The antibody covered a patch of strands and neighbouring loops on an ASCH domain-containing protein from a marine sediment metagenome, where exposed hydrophobic side chains lay among charged ones.

Target sequence: MTTKILYLTLKRKWFDLIAKGEKRIEYREVKPYWTRRLLDKDGIIKAFDEIHFRNGYGKDAPLLKTEWWGMVENNGMYEILIGDVIK

Starting Fv, with heavy (HC) and light (LC) variable domains: VH: QVQLVQSGSELKKPGASVKVSCKASGYTFRNAFIHWVRQAPGQGLEWMGWIKPRNGKITYADDFKGRFVFSLDTSVSTAYLQISSLKAEDTAVYYCARALGAGLPADYWGQGTLVTVSS VL: DIVMTQSPLSLPVTPGEPASISCKSSQSLYDKGFPKIMLAWYLQKPGQSPQLLIYWASRRASGVPDRFSGSGSGTDFTLKISRVEAEDVGVYYCKQDYSLGAFGQGTKLEIK

Modelled complex:
């Protein structure tokens, strides 16, 4: 079984809200950069297992892992569904 | 293609036990919840609870705490509902359904399993 | 516990006419951290499993015809069918996904 991970970098406010379970949707515009990261060549949502959030850059930046509960496209936005925090 | 296939109908006597299976395919089993839903003959849908395959966590609706047990076999992507000490009032169709997470809708349903409990 | 109340419980309709089904919850189904209304509509056609029609109060599930629409806010929700077709016969259920899932009683839509 291969674990597929979506990597996102967040500002501290959003990072902290996700850590508390108080933010459960992350938004990205439907633009080529995000489309290439979120959809495969056939336009199908990639089968991620986890989302890894960092507050900042570098290998020592704070790291938060959550489940991937899917994604919905609506009104020019990708709505990334954030699952439970993984310890 | 996501699919939930349930075991066949069961005819039981009061006091017996039954175990209904729900085999999932077409998605990564650990990445979604399995709900159980009861429908007595001629009646509406009753939510029984859910089980989370990733960690085995279970939530039962209040009316289903007791004789109803959810379980999993992740090696064959299958969820189970076991009902012990069967009563005539347990006669119903039992559905499994998939939801991607808590607060998300049940987007795929099994075909249902009729359990009949009669003397 | 959250109570879901549907009306009417029986809805006879002439084909081609609109239909409207109400669902009321005993409390808000909205969470600030998940800014979606956790309300879904299901159709159970005769002899079939339930199928998802509408989620988050107003979004159509994949493959659902656009004659189906959902609306609502607060505690009052409505499912509308703009022009009823014979294949729409069945029982419609609202369900909350906010806390410990609960279905409404169902609305039986029939052709008269």
């Amino acid at each position: 079984m291969t674990t597929k991970i979506l990597y996102l970098t967040l500002k501290r406010k959003w990072f902290d809200l996700i850590a508390k379970g108080e933010k459960r949707i992350e938004y990205r515009e439907v633009k080529p950069y995000w489309t290439r990261r979120l959809l495969d060549k056939d336009g199908i949502i990639k089968a991620f297992d986890e989302i890894h959030f960092r507050n900042g850059y570098g290998k020592d930046a704070p790291l938060l892992k959550t489940e991937w509960w899917g994604m919905v496209e609506n009104n020019g936005m990708y709505e990334i569904l954030i699952g439970d925090v993984i310890k | 293609q996501v699919q939930l296939v349930q075991s066949g109908s069961e005819l039981k006597k009061p006091g017996a036990s039954v175990k209904v299976s729900c085999k999932a395919s077409g998605y990564t089993f650990r990445n979604a919840f399995i709900h159980w839903v009861r429908q007595a003959p001629g009646q509406g849908l009753e939510w029984m609870g859910w089980i989370k395959p990733r960690n085995g966590k279970i939530t039962y609706a209040d009316d289903f705490k007791g004789r109803f047990v959810f379980s999993l076999d992740t090696s064959v992507s299958t969820a189970y509902l076991q009902i012990s000490s069967l009563k005539a009032e347990d006669t119903a169709v039992y559905y499994c359904a998939r939801a991607l997470g808590a607060g998300l809708p049940a987007d795929y349903w099994g075909q249902g399993t009729l359990v009949t409990v009669s003397s | 516990d959250i109570v879901m109340t549907q009306s009417p419980l029986s809805l006879p309709v002439t084909p081609g006419e609109p239909a409207s089904i109400s669902c009321k919850s005993s409390q808000s189904l909205y969470d600030k951290g998940f800014p979606k209304i956790m309300l879904a509509w299901y159709l159970q056609k005769p002899g079939q499993s339930p199928q998802l029609l509408i989620y988050w109060a107003s979004r159509r599930a994949s493959g659902v015809p656009d004659r189906f629409s959902g609306s609502g806010s607060g505690t009052d929700f409505t499912l509308k069918i703009s022009r009823v077709e014979a294949e729409d016969v069945g029982v419609y259920y609202c369900k909350q996904d906010y806390s410990l899932g609960a279905f409404g009683q169902g609305t039986k839509l029939e052709i008269k």

Numbering runs sequentially along each chain, and residues without an HC or LC label belong to the target. Initially, HC loops met W69, L81 and the acidic D49, E67 and D84, while the LC reached R24, I25, V72, N74, E79 and L81. Each candidate was built on and compared with the incumbent, the best design so far. All structures and outcomes were computed, and none was verified experimentally.

## LC R59Y

LC R59, in CDR-L2, lay against N74 and formed a salt bridge with E79. Its mutation to tyrosine was predicted to be neutral. The tyrosine hydrogen-bonded to N74, perhaps offsetting the lost charge pair.

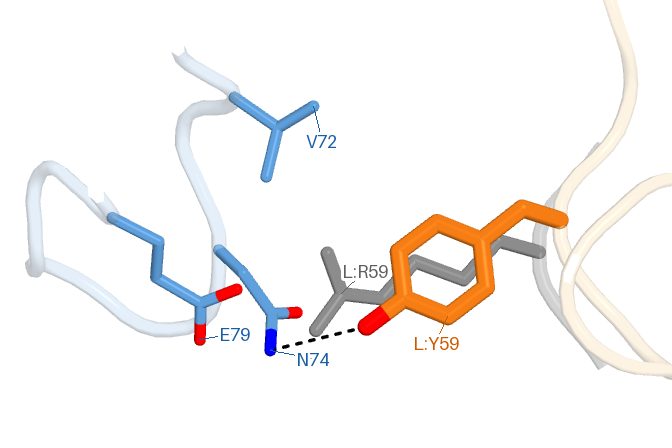
LC R59Y near target V72, N74 and E79, with the old side chain gray, the new one orange and the target blue. These views use one predicted model apiece and draw its polar contacts as dashes; the discussion ignores those that don't recur across predictions.

## HC R54Y

In CDR-H2, HC R54 hydrogen-bonded to the D49 backbone and both rested against and salt-bridged E67. Tyrosine here was predicted to be deleterious. It still touched E67 and hydrogen-bonded to E50, but an uncharged ring probably suited this acidic cluster less well.

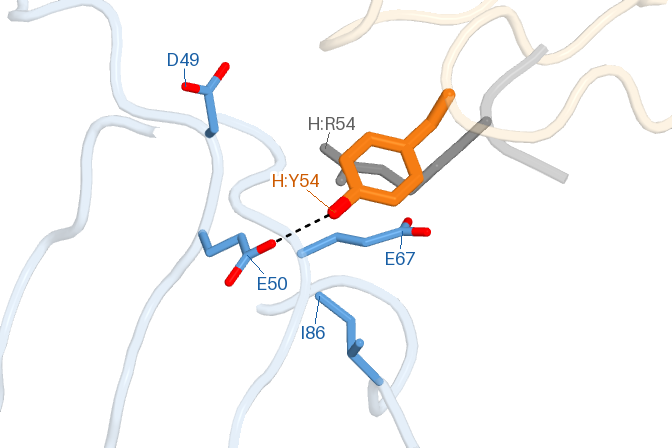
HC R54Y with target D49, E50, E67 and I86.

## LC S99R

LC S99, in CDR-L3, had no persistent target contact. The arginine candidate was predicted to be deleterious. Arginine found no partner either, and although LC F34 gained contact with L81, the contacts did not explain the result.

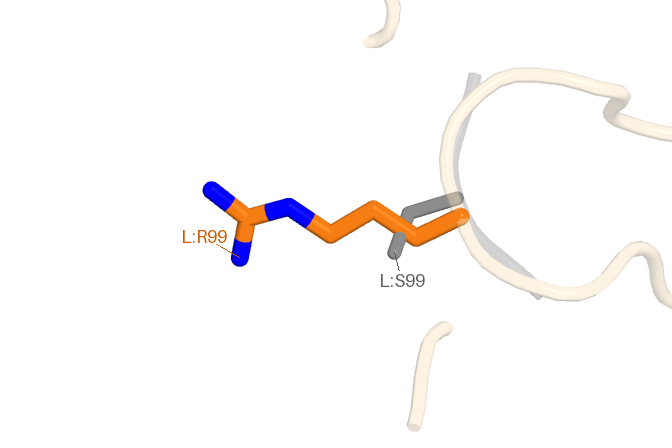
LC S99R, with no target residue near enough to show.

## HC T28R

HC T28, in CDR-H1, only grazed D49. The prediction for arginine was neutral. It salt-bridged D49, touched M1 and hydrogen-bonded to the T2 backbone, but such peripheral contacts may barely repay the cost of ordering a long side chain.

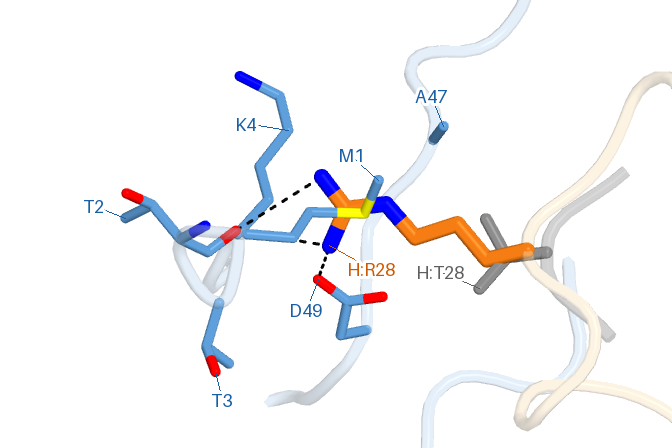
HC T28R beside target M1, T2 and D49.

## HC G101T

HC G101, in CDR-H3, brushed W69. Threonine was predicted to be strongly deleterious. It settled against W69 and LC F34 reached L81, but HC L104 lost W69, and the hydrogen bonds from HC N31 to D49 and the HC A102 backbone to R24 disappeared. Added bulk probably disturbed the loop's fit.

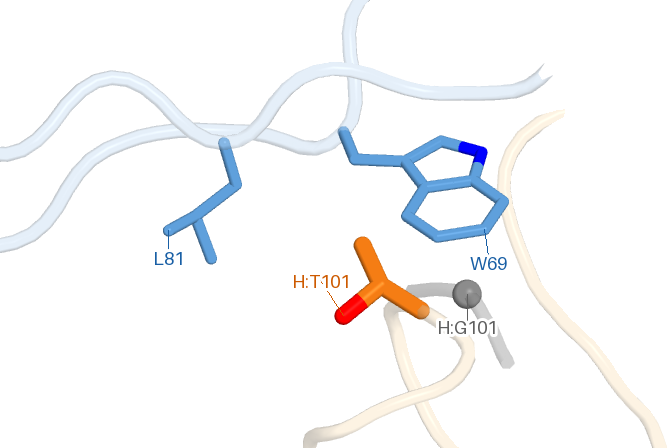
HC G101T with target W69 and L81.

## LC Y55E

The framework residue LC Y55 lightly touched V72. Changing it to glutamate was predicted to be neutral. Glutamate made no lasting contact, LC R59 traded N74 and E79 for V72, LC F34 gained L81, and HC A102 lost its bond to R24. These shifts may have balanced out.

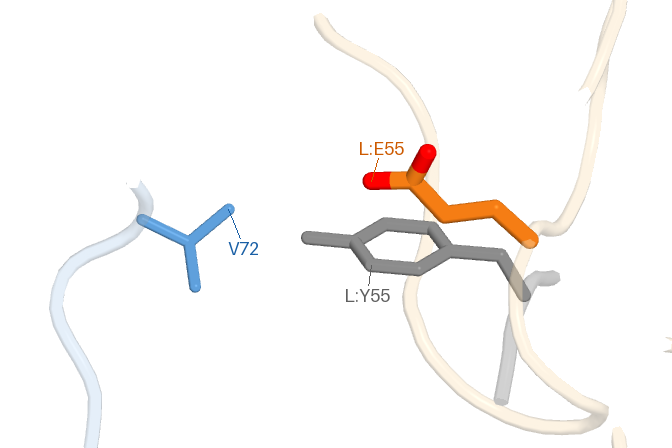
LC Y55E near target V72.

## HC G101N

This candidate put asparagine in place of HC G101, which skimmed W69. The predicted effect was strongly deleterious. Asparagine contacted W69 and LC F34 gained L81, but HC L104 again lost W69 and HC A102 lost R24. Such similar damage from different side chains suggested that the loop needed glycine's small size or backbone freedom.

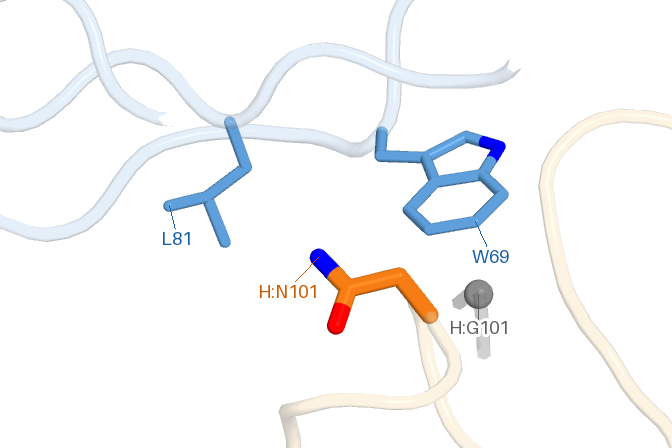
HC G101N with target W69 and L81.

## LC R59W

Tryptophan replaced LC R59, the partner of N74 and E79. The mutation was predicted to be beneficial, and this candidate became the incumbent. The indole lay across V72 and N74, plausibly burying enough surface to outweigh the lost salt bridge, where the smaller tyrosine had only broken even.

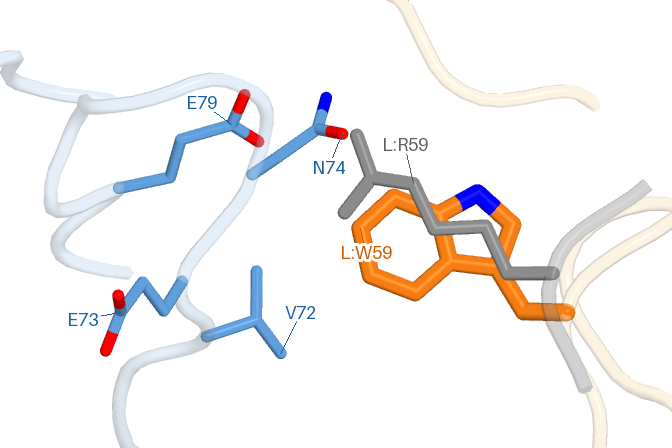
LC R59W with target V72, N74 and E79.

## HC N31R

HC N31, in CDR-H1, hydrogen-bonded to D49. With arginine, the predicted outcome was neutral. The new side chain bonded to the F48 backbone instead, while HC R54 gained a salt bridge to D49, apparently an even exchange.

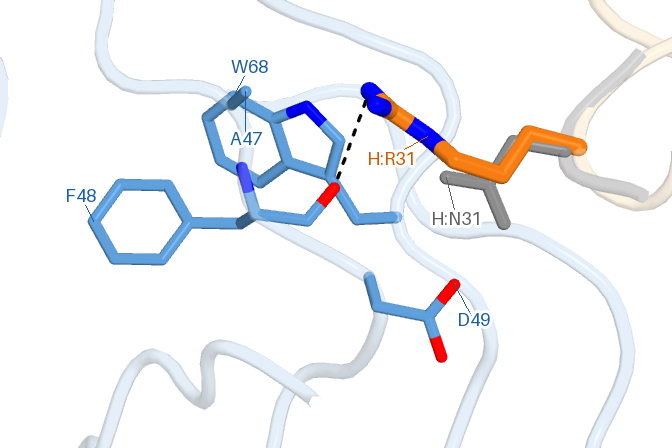
HC N31R near target F48 and D49.

## LC W59Q

The incumbent's LC W59 covered V72 and N74. Glutamine in its place was predicted to be deleterious, so tryptophan stayed. Glutamine held no stable contact, and LC F34 reaching L81 evidently did not compensate. This supported the value of a broad ring here.

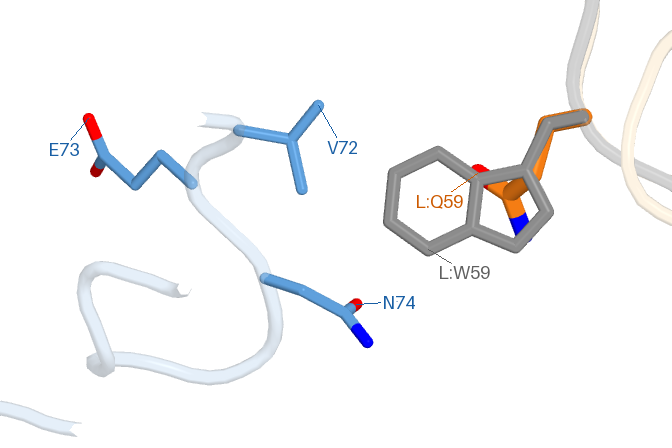
LC W59Q near target V72, E73 and N74.

## LC P35V

LC P35, in CDR-L1, rested on I25. Valine was predicted to be beneficial and joined LC W59 in a new incumbent. It only grazed I25 and Y27, but LC F34 exchanged I25 for W69 and L81, while HC A102 lost its R24 bond and most of its W69 contact. Removing proline's constraint may have let the phenyl ring sit better. Contact with L81 alone was an unlikely explanation, having also appeared in deleterious candidates.

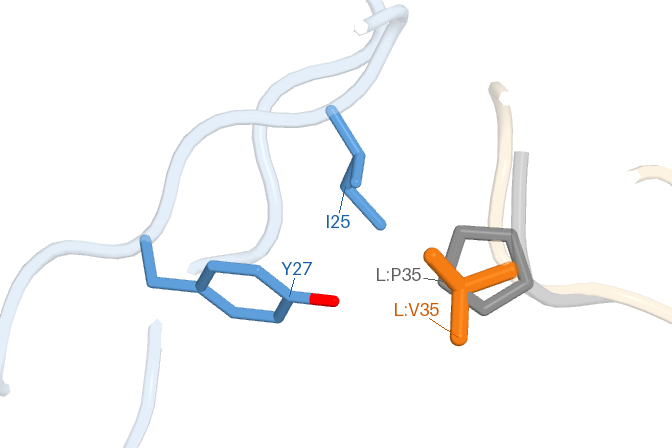
LC P35V beside target I25 and Y27.

## HC N31H

Histidine was substituted for HC N31, which still hydrogen-bonded to D49. This mutation was predicted to be neutral. Histidine kept that bond and leaned against D49, while HC R54 switched a salt bridge from E50 to D49. The position seemed tolerant of different hydrogen-bond donors.

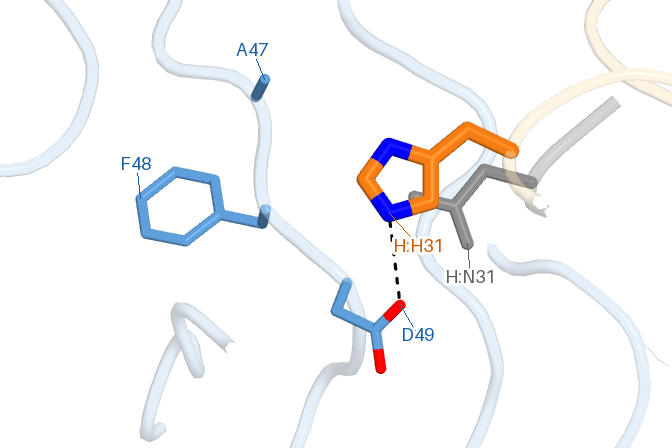
HC N31H with target A47, F48 and D49.

## HC K52T

HC K52, in CDR-H2, formed salt bridges with E67 and D84. Shortening it to threonine was predicted to be deleterious. Threonine had no consistent partner, presumably lacking both the reach and the charge to engage those carboxylates.

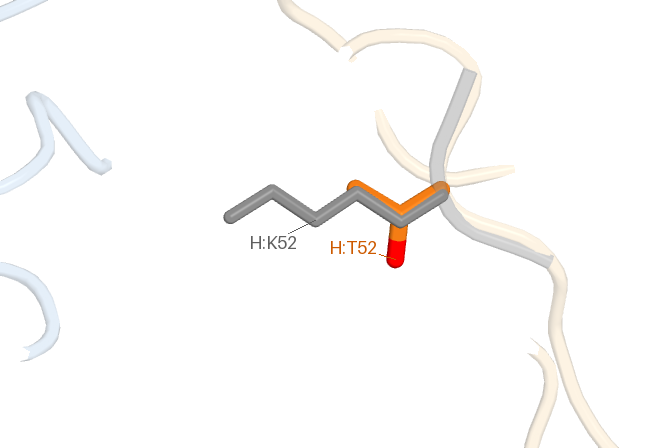
HC K52T, with the old binder superimposed on the new pose and no target residue near enough to show.

## HC A102S

In the incumbent, HC A102 of CDR-H3 made only glancing contact with W69. A neutral effect was predicted for serine. It touched W69 just as lightly, and its hydroxyl apparently found nothing useful to do.

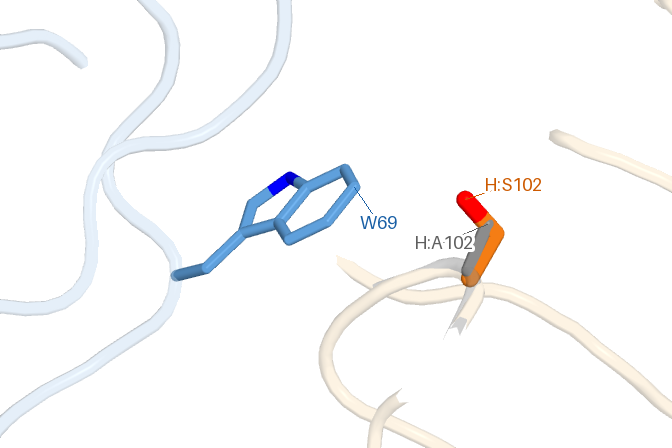
HC A102S near target W69.

## LC K36L

LC K36, in CDR-L1, salt-bridged E79. The leucine mutation was predicted to be deleterious. Leucine merely brushed L81, and a salt bridge between HC R30 and D49 also vanished. With LC R59 already replaced, lysine had probably mattered as the remaining charge partner for E79.

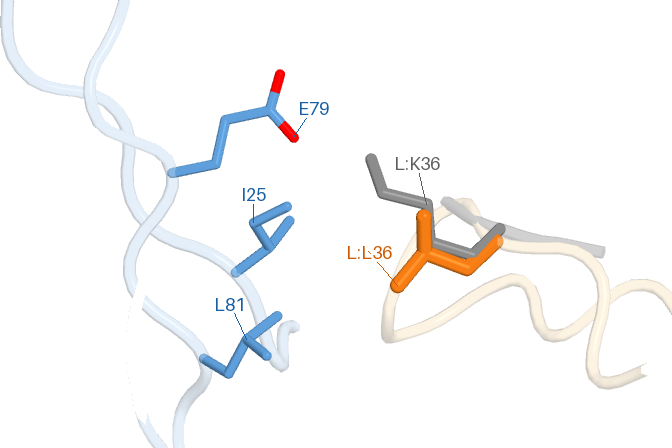
LC K36L with target I25, E79 and L81.

## HC L100F

HC L100, in CDR-H3, sat against W69. Phenylalanine was predicted to be neutral. It preserved that contact and added a backbone hydrogen bond to W69, suggesting that either hydrophobic side chain covered the indole adequately.

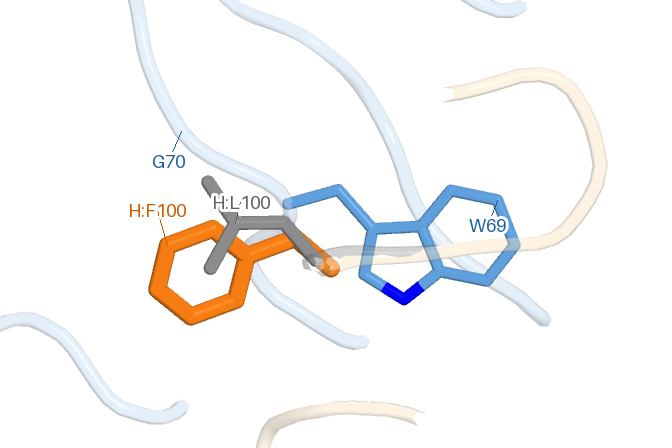
HC L100F with target W69 and G70.

## What the target wanted

The best design carried LC R59W and LC P35V and was predicted to be far better than the start, with a confidently modelled interface.

Final sequence: VH: QVQLVQSGSELKKPGASVKVSCKASGYTFRNAFIHWVRQAPGQGLEWMGWIKPRNGKITYADDFKGRFVFSLDTSVSTAYLQISSLKAEDTAVYYCARALGAGLPADYWGQGTLVTVSS VL: DIVMTQSPLSLPVTPGEPASISCKSSQSLYDKGFVKIMLAWYLQKPGQSPQLLIYWASWRASGVPDRFSGSGSGTDFTLKISRVEAEDVGVYYCKQDYSLGAFGQGTKLEIK

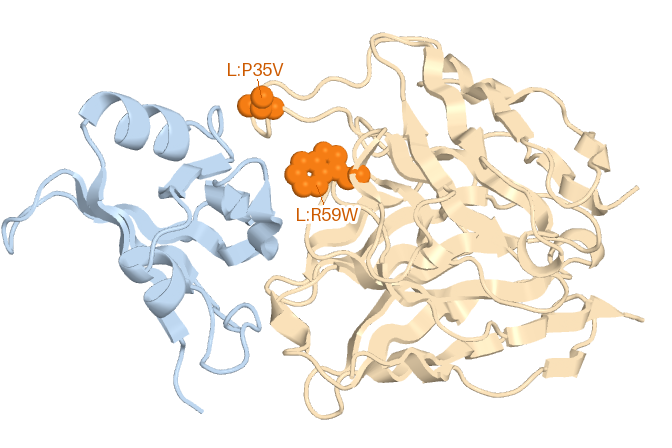
The final complex, with the target pale blue, the binder pale orange and the mutated side chains as orange spheres.

The predictions favored a hydrophobic centre flanked by positive charges. HC F33, HC L100, HC L104 and LC F34 covered W69, and the last two also met L81. LC W56 lay over V72 and L81, while V72 and N74 were best served by tryptophan at LC 59. In CDR-L1, valine was preferred to proline at LC 35, and the LC G33 backbone bonded to that of R24.

Around this centre, the predictions favored long basic side chains facing acids: HC K52 for E67 and D84, HC R54 for E50 and E67, and LC K36 for E79. HC R30 and a hydrogen-bond donor at HC 31 served D49. They argued against neutralizing HC K52, HC R54 or LC K36, adding a side chain at HC G101, or placing arginine at LC 99. Extra polar contacts at the rim brought no predicted gain.